# Fitting a helical minibinder to a YceI-like protein

The surface covered by this binder combined hydrophobic side chains from the target's strands and short helices with loops that presented aromatic rings, charged groups and exposed backbone. The target was a lipid/polyisoprenoid-binding YceI-like domain-containing protein from Pseudomonadota. The 68-residue minibinder laid its second helix along the hydrophobic surface and its first against the adjoining loops.

Target sequence: MTKTLFTLGALLCLTPSLATHYQLEPEHTNARFYIDHFQTSTNHGGFYGLTGHVTYDPDHEVGSVTVIIPIKNLKSGSDAFDQHLKNSDLFDAAKYPEMRFTSTQWQWQNHQPTHITGDLTLLGQTHPVTLTVERFNCYHSPIWQTQVCGGDFSAEIDRTQWGMDFFVDKGMSKTVNIAIQAEAVKE

Starting binder: MKTEKEKRKEAARKMLKEMEEDFDKNVKKIKKRAKKVPNGPAEGAVAMAILFTLMWPVKDELISIINS

Modelled complex:
Amino acid sequence: MTKTLFTLGALLCLTPSLATHYQLEPEHTNARFYIDHFQTSTNHGGFYGLTGHVTYDPDHEVGSVTVIIPIKNLKSGSDAFDQHLKNSDLFDAAKYPEMRFTSTQWQWQNHQPTHITGDLTLLGQTHPVTLTVERFNCYHSPIWQTQVCGGDFSAEIDRTQWGMDFFVDKGMSKTVNIAIQAEAVKE
Amino acid sequence: MKTEKEKRKEAARKMLKEMEEDFDKNVKKIKKRAKKVPNGPAEGAVAMAILFTLMWPVKDELISIINS
């Protein structure tokens, strides 16, 4: 009966968010993936034209990001591969065209983000992915006439955590390296 | 007597068959799991893109050897 009264006082004390809002800029926001080929070279692909929303308040060390990943924007550097993938029955999902990534925790040092963790759900399997912030900066864009913030980010995942074990028993790496470029324009 | 080239082609055909079996197994798993989740089409497409990135270069190498 009194179980729902706990939050009344706390809610009355909440102030409006101090975080600044940004839109991810698609021409400078992408997620590329890299897979080792027998310790010799690197296979790759990437999802381009990513959109989404960022809140960022470094003074209070608060941030959030939701990324929208348009699946149709996959590029591999091979037109033949990209066309085959997009025209195959495995891309029936192109009619339902996007994944989302939402951050769950940001880590900070001296008002700079150092790591951003979010949950990646693939095929009913949810596991955290932590992005390492390799570089981060804010600048005034003469093109956008406002602040732009962004950087370079990296992650390493084990694809077998999502059940993707193709050729692991033949010595192919289970590691997928991820490199992210992101820029966000102040709203 | 088989040459080294003929031995390599024969090994490549065997590996191609093994690759196709493993690929098919992974595709079936992806499709089966995607049917069980609300955003299955998008999740399936991402998983398939990763799987193709793994598979496509191996297939290309094996086909190149077989056709050499």

Every structure and binding outcome here was a prediction from a modeled interface, and none was measured.

## The far end of helix 2

Against the target, the F52M/V58L mutant was predicted to perform better than the starting design. Binder Met52 lay against target Phe81, His84 and Leu85, as the phenylalanine had, and Leu58 kept the valine's contact with target Phe167. Binder Trp56 also reached target Ala80. A flexible methionine or a longer leucine may have fitted the same partners more comfortably, but neither was tested alone. Both replacements were carried forward.

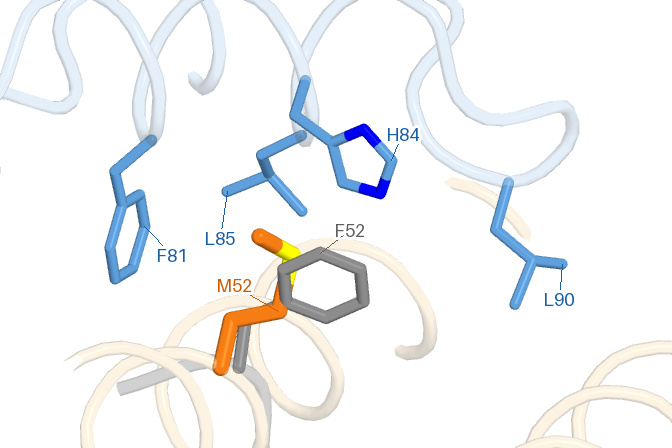
F52M, with the old side chain in gray, the new one in orange, and target Phe81, His84, Leu85 and Leu90 in blue. These views use one predicted model apiece and draw its polar contacts as dashes; only those that persist from model to model count as bonds in the text.

## Along helix 2 and its neighbors

With P38K, P41E and M55G in place, the binder was predicted to fall far short of the best design so far. Binder Pro38 had lacked a steady partner, while Pro41 had rested on target Tyr96 and Met55 on target Phe166. The mutant could not be placed reliably on the target. Losing rigid prolines, adding charge beside an aromatic ring and putting glycine in a helix were all plausible causes.

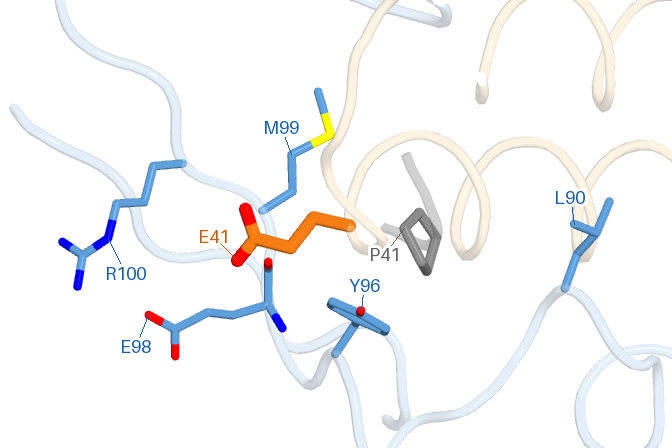
P41E laid onto the earlier pose, near target Leu90, Tyr96, Glu98, Met99 and Arg100.

M48Y with E61N seemed to leave predicted affinity about where it was. Binder Met48 had touched target Leu90. The tyrosine kept that contact, added target Leu85 and Phe91, and hydrogen-bonded to His84. Binder position 61 lost a marginal contact with target His37, and packing on target Phe166 and Phe167 thinned elsewhere. Gains and losses may have canceled, and neither replacement was kept.

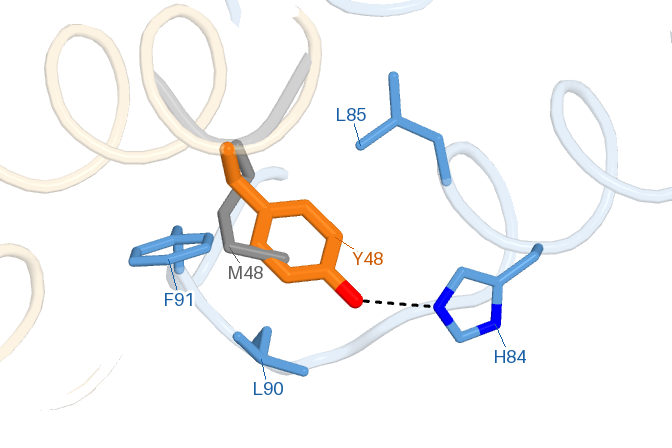
M48Y beside target His84, Leu85, Leu90 and Phe91.

The M15G/E43F mutant performed far worse in the predictions than the best design so far. Binder Met15 had covered target Phe167, while Glu43 had lain along target Thr121, Leu122 and Leu123, hydrogen-bonding to the backbone of Leu123 and Gly124. No dependable complex emerged. A phenyl ring cannot make those bonds and glycine offers no side chain for packing, so either replacement could have been responsible.

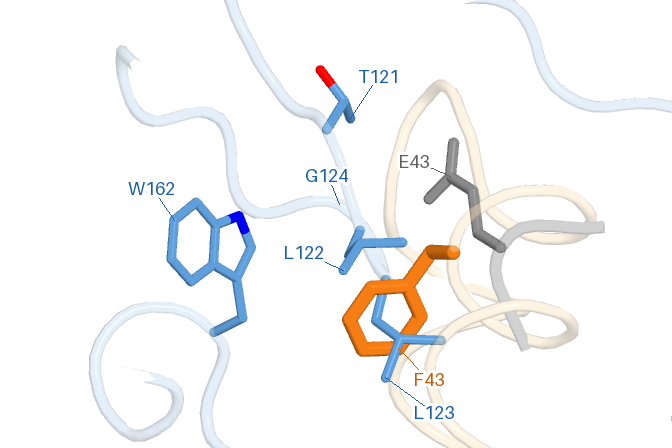
E43F laid onto the earlier pose, near target Thr121, Leu122, Leu123, Gly124 and Trp162.

## Helix 1 beside target Asp165

With N26Q in place, the binder was predicted to outperform the best design so far. Binder Asn26 had hydrogen-bonded to target Asp165 and touched Phe166. Glutamine preserved both interactions, while also packing against target Asp165 and bonding to its backbone. The extra methylene probably let the same amide group reach the loop more easily. N26Q was carried forward.

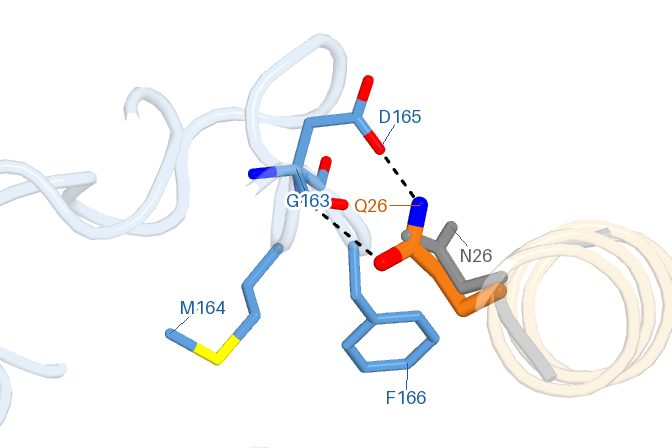
N26Q beside target Gly163, Met164, Asp165 and Phe166.

## Around the target's Leu123 loop

F23Y, E43D and I50E together appeared to leave predicted affinity far lower. Binder Phe23 had contacted target Phe166, Glu43 had bonded to the backbone of target Leu123, and Ile50 had sat among target Phe33, Phe47 and Met164. The mutant's binding position was uncertain. A carboxylate in that hydrophobic cluster was a likely liability, although the shorter acid at 43 or the added hydroxyl at 23 could also have mattered.

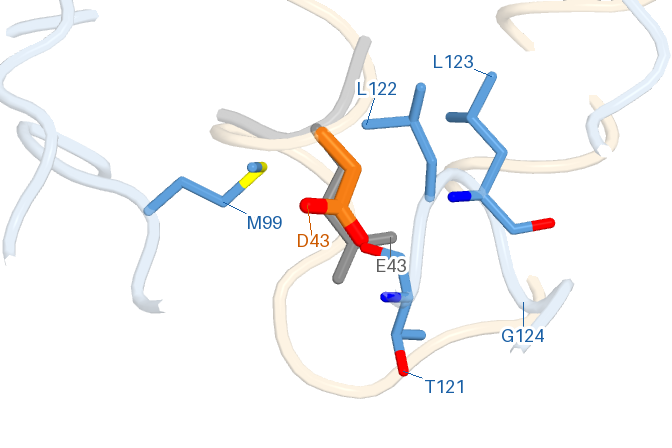
E43D laid onto the earlier pose, near target Met99 and Thr121 through Gly124.

Against the target, the V37Y mutant was computed to do worse than the best design so far. Val37, in the binder's loop, had only grazed target Leu123 and Gly124. Tyrosine settled against target Gly124, and binder Ala47 gained target Leu123, but binder Glu43 lost target Met99. The large ring may have shifted nearby packing for little return.

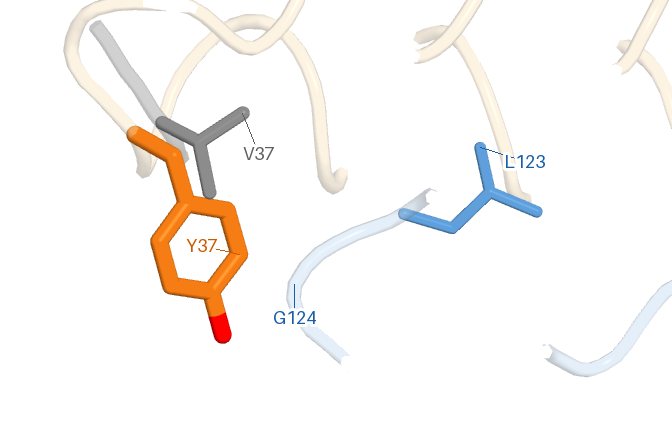
V37Y beside target Leu123 and Gly124.

With K36E in place, the modeled binder underperformed the best design so far. Neither lysine nor glutamate at this helix 1 position held a steady target contact, so direct interactions did not explain the result. The charge reversal may have acted indirectly: among other shifts, binder Arg33 lost its bond to the backbone of target Trp162, and binder Ala42 left target Ile71 and Tyr96.

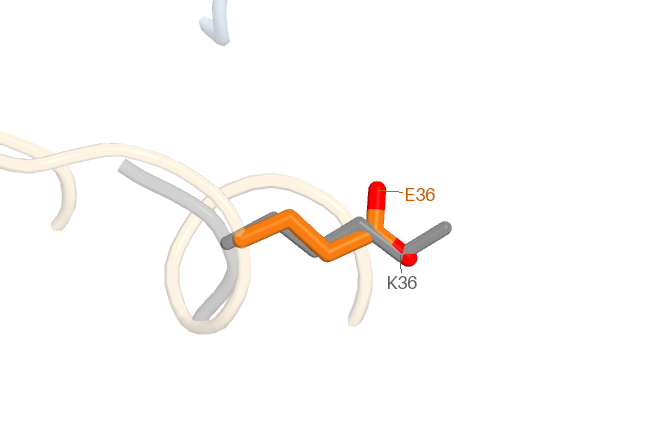
K36E, with no target residue close enough to be drawn.

E43S seemed to leave predicted affinity much lower. Binder Glu43 had stretched across target Met99, Thr121, Leu122 and Leu123. Serine still hydrogen-bonded to the backbone of target Leu123 but packed only against Leu122. Because this replacement came alone, it suggested that the hydrogen bond was insufficient without glutamate's length, and perhaps its charge.

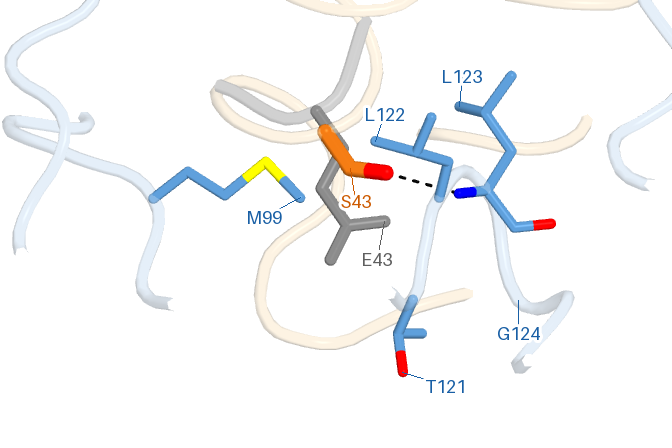
E43S beside target Met99 and Thr121 through Gly124.

## The hydrophobic faces of both helices

The F23W/A42G/L51S mutant was predicted to perform far worse than the best design so far. Binder Phe23 had met target Phe166, Ala42 had fitted against target Ile71 and Tyr96, and Leu51 had touched target Met164. Modeling found no convincing bound arrangement. Glycine and serine both removed nonpolar surface and may have weakened helix 2, but the individual effects could not be separated.

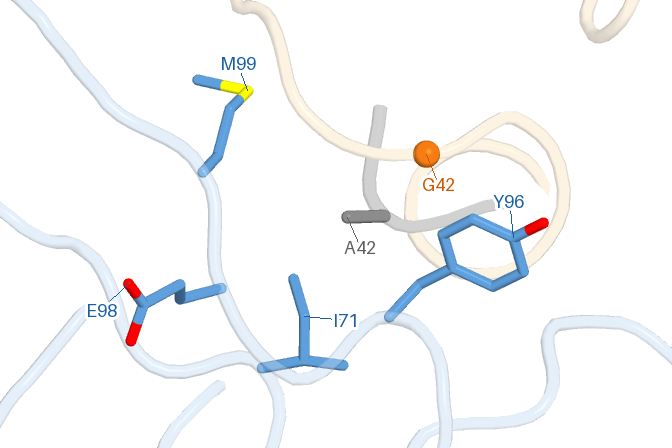
A42G laid onto the earlier pose, near target Ile71, Tyr96, Glu98 and Met99.

With F23W, V46I and M55Y in place, the binder outperformed the best design so far in the predictions. Binder Ile46 kept the valine's contacts with target Phe47, Met99 and Leu122 and extended to Ile71. Binder Trp23 and Tyr55 stayed on target Phe166, where binder Leu51 rejoined them. Larger side chains may have filled both regions more completely, though none could be credited alone. Tryptophan at 23 was evidently acceptable here, which pointed toward A42G or L51S in the preceding mutant. All three replacements were carried forward.

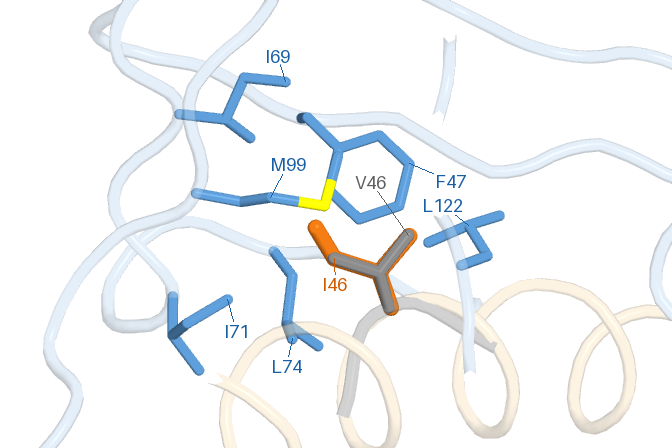
V46I among target Phe47, Ile69, Ile71, Leu74, Met99 and Leu122.

M52Y with T53I appeared to leave computed affinity far lower. Binder position 52 kept target Phe81 but traded Ser76 for Leu85 and Ser88. Binder position 53 kept target Phe33 and His44 and gained Asn43 and Phe81, while also losing Ser76. Nearby, binder Ala49 came off target Phe47 and binder Ile50 off target Phe33. The added bulk may have lifted the helix away from the strands despite making new local contacts.

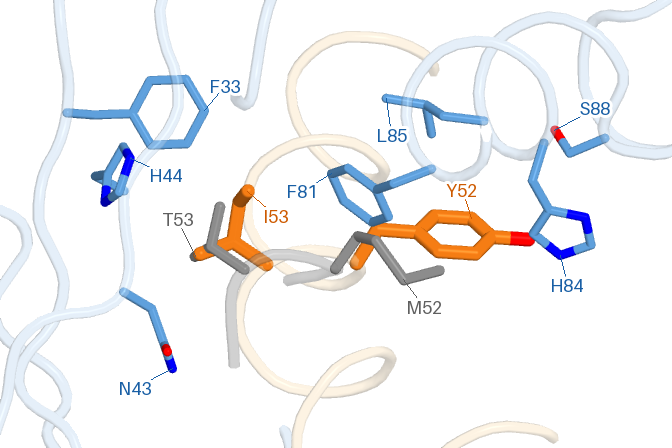
T53I and M52Y with target Phe33, Asn43, His44, Phe81, His84, Leu85 and Ser88.

## Along the target's Phe166 and Phe167

Against the target, the E18N/Q26L mutant was expected to perform far worse than the best design so far. Binder Glu18 had formed a salt bridge with target Lys170, whereas asparagine found no lasting partner. Binder Leu26 still touched target Phe166 but could not hydrogen-bond to Asp165. Binder Asp22 also lost its hold on target Phe166 and Phe167, suggesting that these polar interactions had jointly aligned helix 1 with the loop.

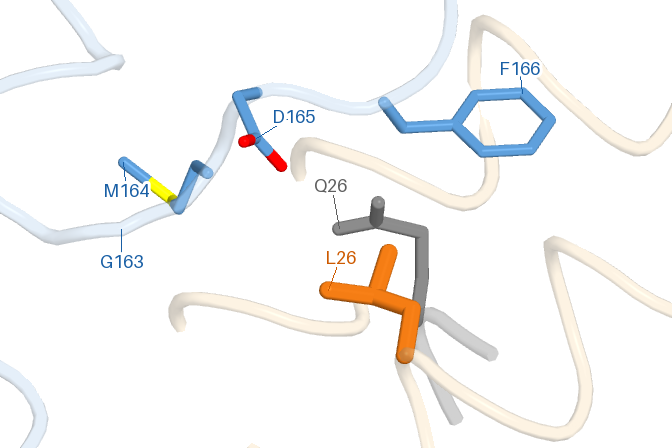
Q26L beside target Gly163, Met164, Asp165 and Phe166.

With D22P and L51A in place, the binder was predicted to underperform the best design so far by a wide margin. Binder Asp22, although near the like-charged target Asp169, had packed against target Phe166 and Phe167 and bonded to the latter's backbone. Binder Leu51 had bridged target Met164 and Phe166. No reliable placement was found. Proline could have distorted helix 1, and alanine could have left a hydrophobic gap.

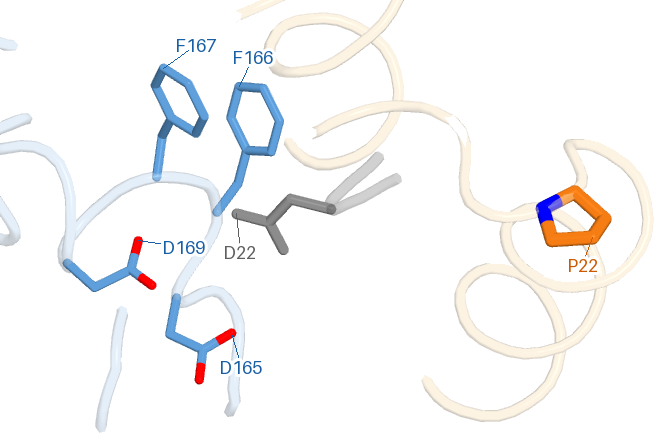
D22P laid onto the earlier pose, near target Asp165, Phe166, Phe167 and Asp169.

## The start of helix 2 and the surrounding packing

A42S with L54I seemed to leave predicted affinity lower. Binder Ser42 kept target Ile71 and lost Met99, while forming hydrogen bonds to the backbone of target Tyr96 and Glu98. Binder Ile54 retained target Ile35, Phe166 and Met172 but lost Asn43. The salt bridge to target Lys170 also passed from binder Glu18 to Asp22, which let go of target Phe167. The new polar bonds apparently did not repay these disturbances.

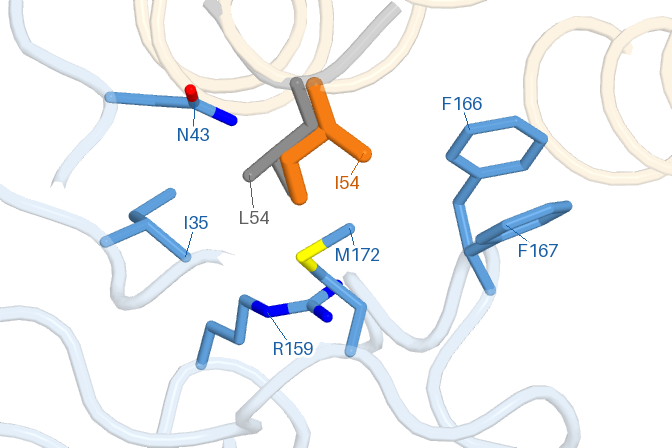
L54I among target Ile35, Asn43, Arg159, Phe166, Phe167 and Met172.

The P41M mutant was computed to perform far worse than the best design so far. Binder Pro41 had nestled against target Phe91 and Tyr96, whereas methionine contacted Leu90 and Tyr96. Farther along, binder Met52, Thr53 and Trp56 all lost their interactions with target Ser76. Proline often suits the first turn of a helix, and its compact ring may have helped seat this one along its whole length.

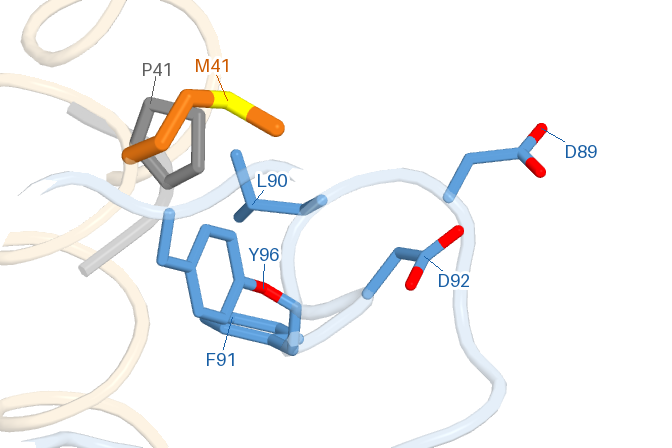
P41M beside target Asp89, Leu90, Phe91, Asp92 and Tyr96.

With R33Y and L51A in place, the binder fell far below the best design so far in predicted binding. Binder Arg33 had leaned on target Leu123 and bonded to the backbone of Trp162, while binder Leu51 had covered target Met164 and Phe166. The mutant gave no trustworthy complex. Every mutant that shortened Leu51 fared this way, suggesting that its bulk mattered, although each carried other replacements too.

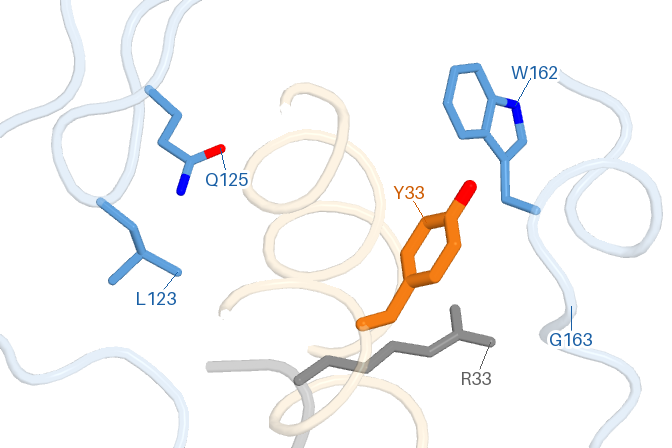
R33Y laid onto the earlier pose, near target Leu123, Gln125, Trp162 and Gly163.

## The whole interface

The best design overall combined F23W, N26Q, V46I, F52M, M55Y and V58L, and its predicted binding was far better than that of the starting design.

Final binder: MKTEKEKRKEAARKMLKEMEEDWDKQVKKIKKRAKKVPNGPAEGAIAMAILMTLYWPLKDELISIINS

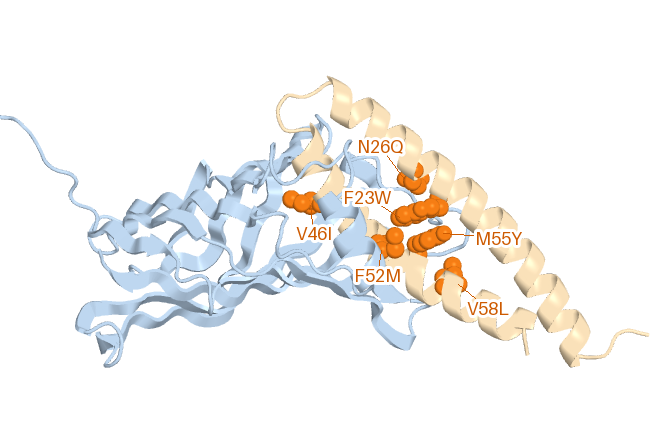
The final complex, with the target in pale blue, the binder in pale orange, and side chains that differ from the start as orange spheres.

The predictions favored a closely fitted hydrophobic face on the binder: Ile46 and Ile50 against the target's strands, Met52 beside target Phe81, and Trp23, Leu51, Leu54, Tyr55 and Leu58 around target Phe166 and Phe167. They also favored polar side chains long enough to reach the loops, especially binder Glu43 at the target's Leu123 backbone and binder Gln26 at target Asp165, accompanied by binder Glu18, Asp22 and Arg33. Compact Pro41 and Ala42 suited the start of helix 2. Of these choices, Gln26, Pro41 and Glu43 had the clearest support because single replacements tested them.

The predictions disfavored shortening binder Glu43, replacing Pro41, placing a large ring at 37 or reversing the charge at 36. Combined replacements also argued, less directly, against charge at 50, a small residue at 51, extra bulk at 52 and 53 together, loss of the polar contacts at 18 and 26, and new glycines or prolines within the helices.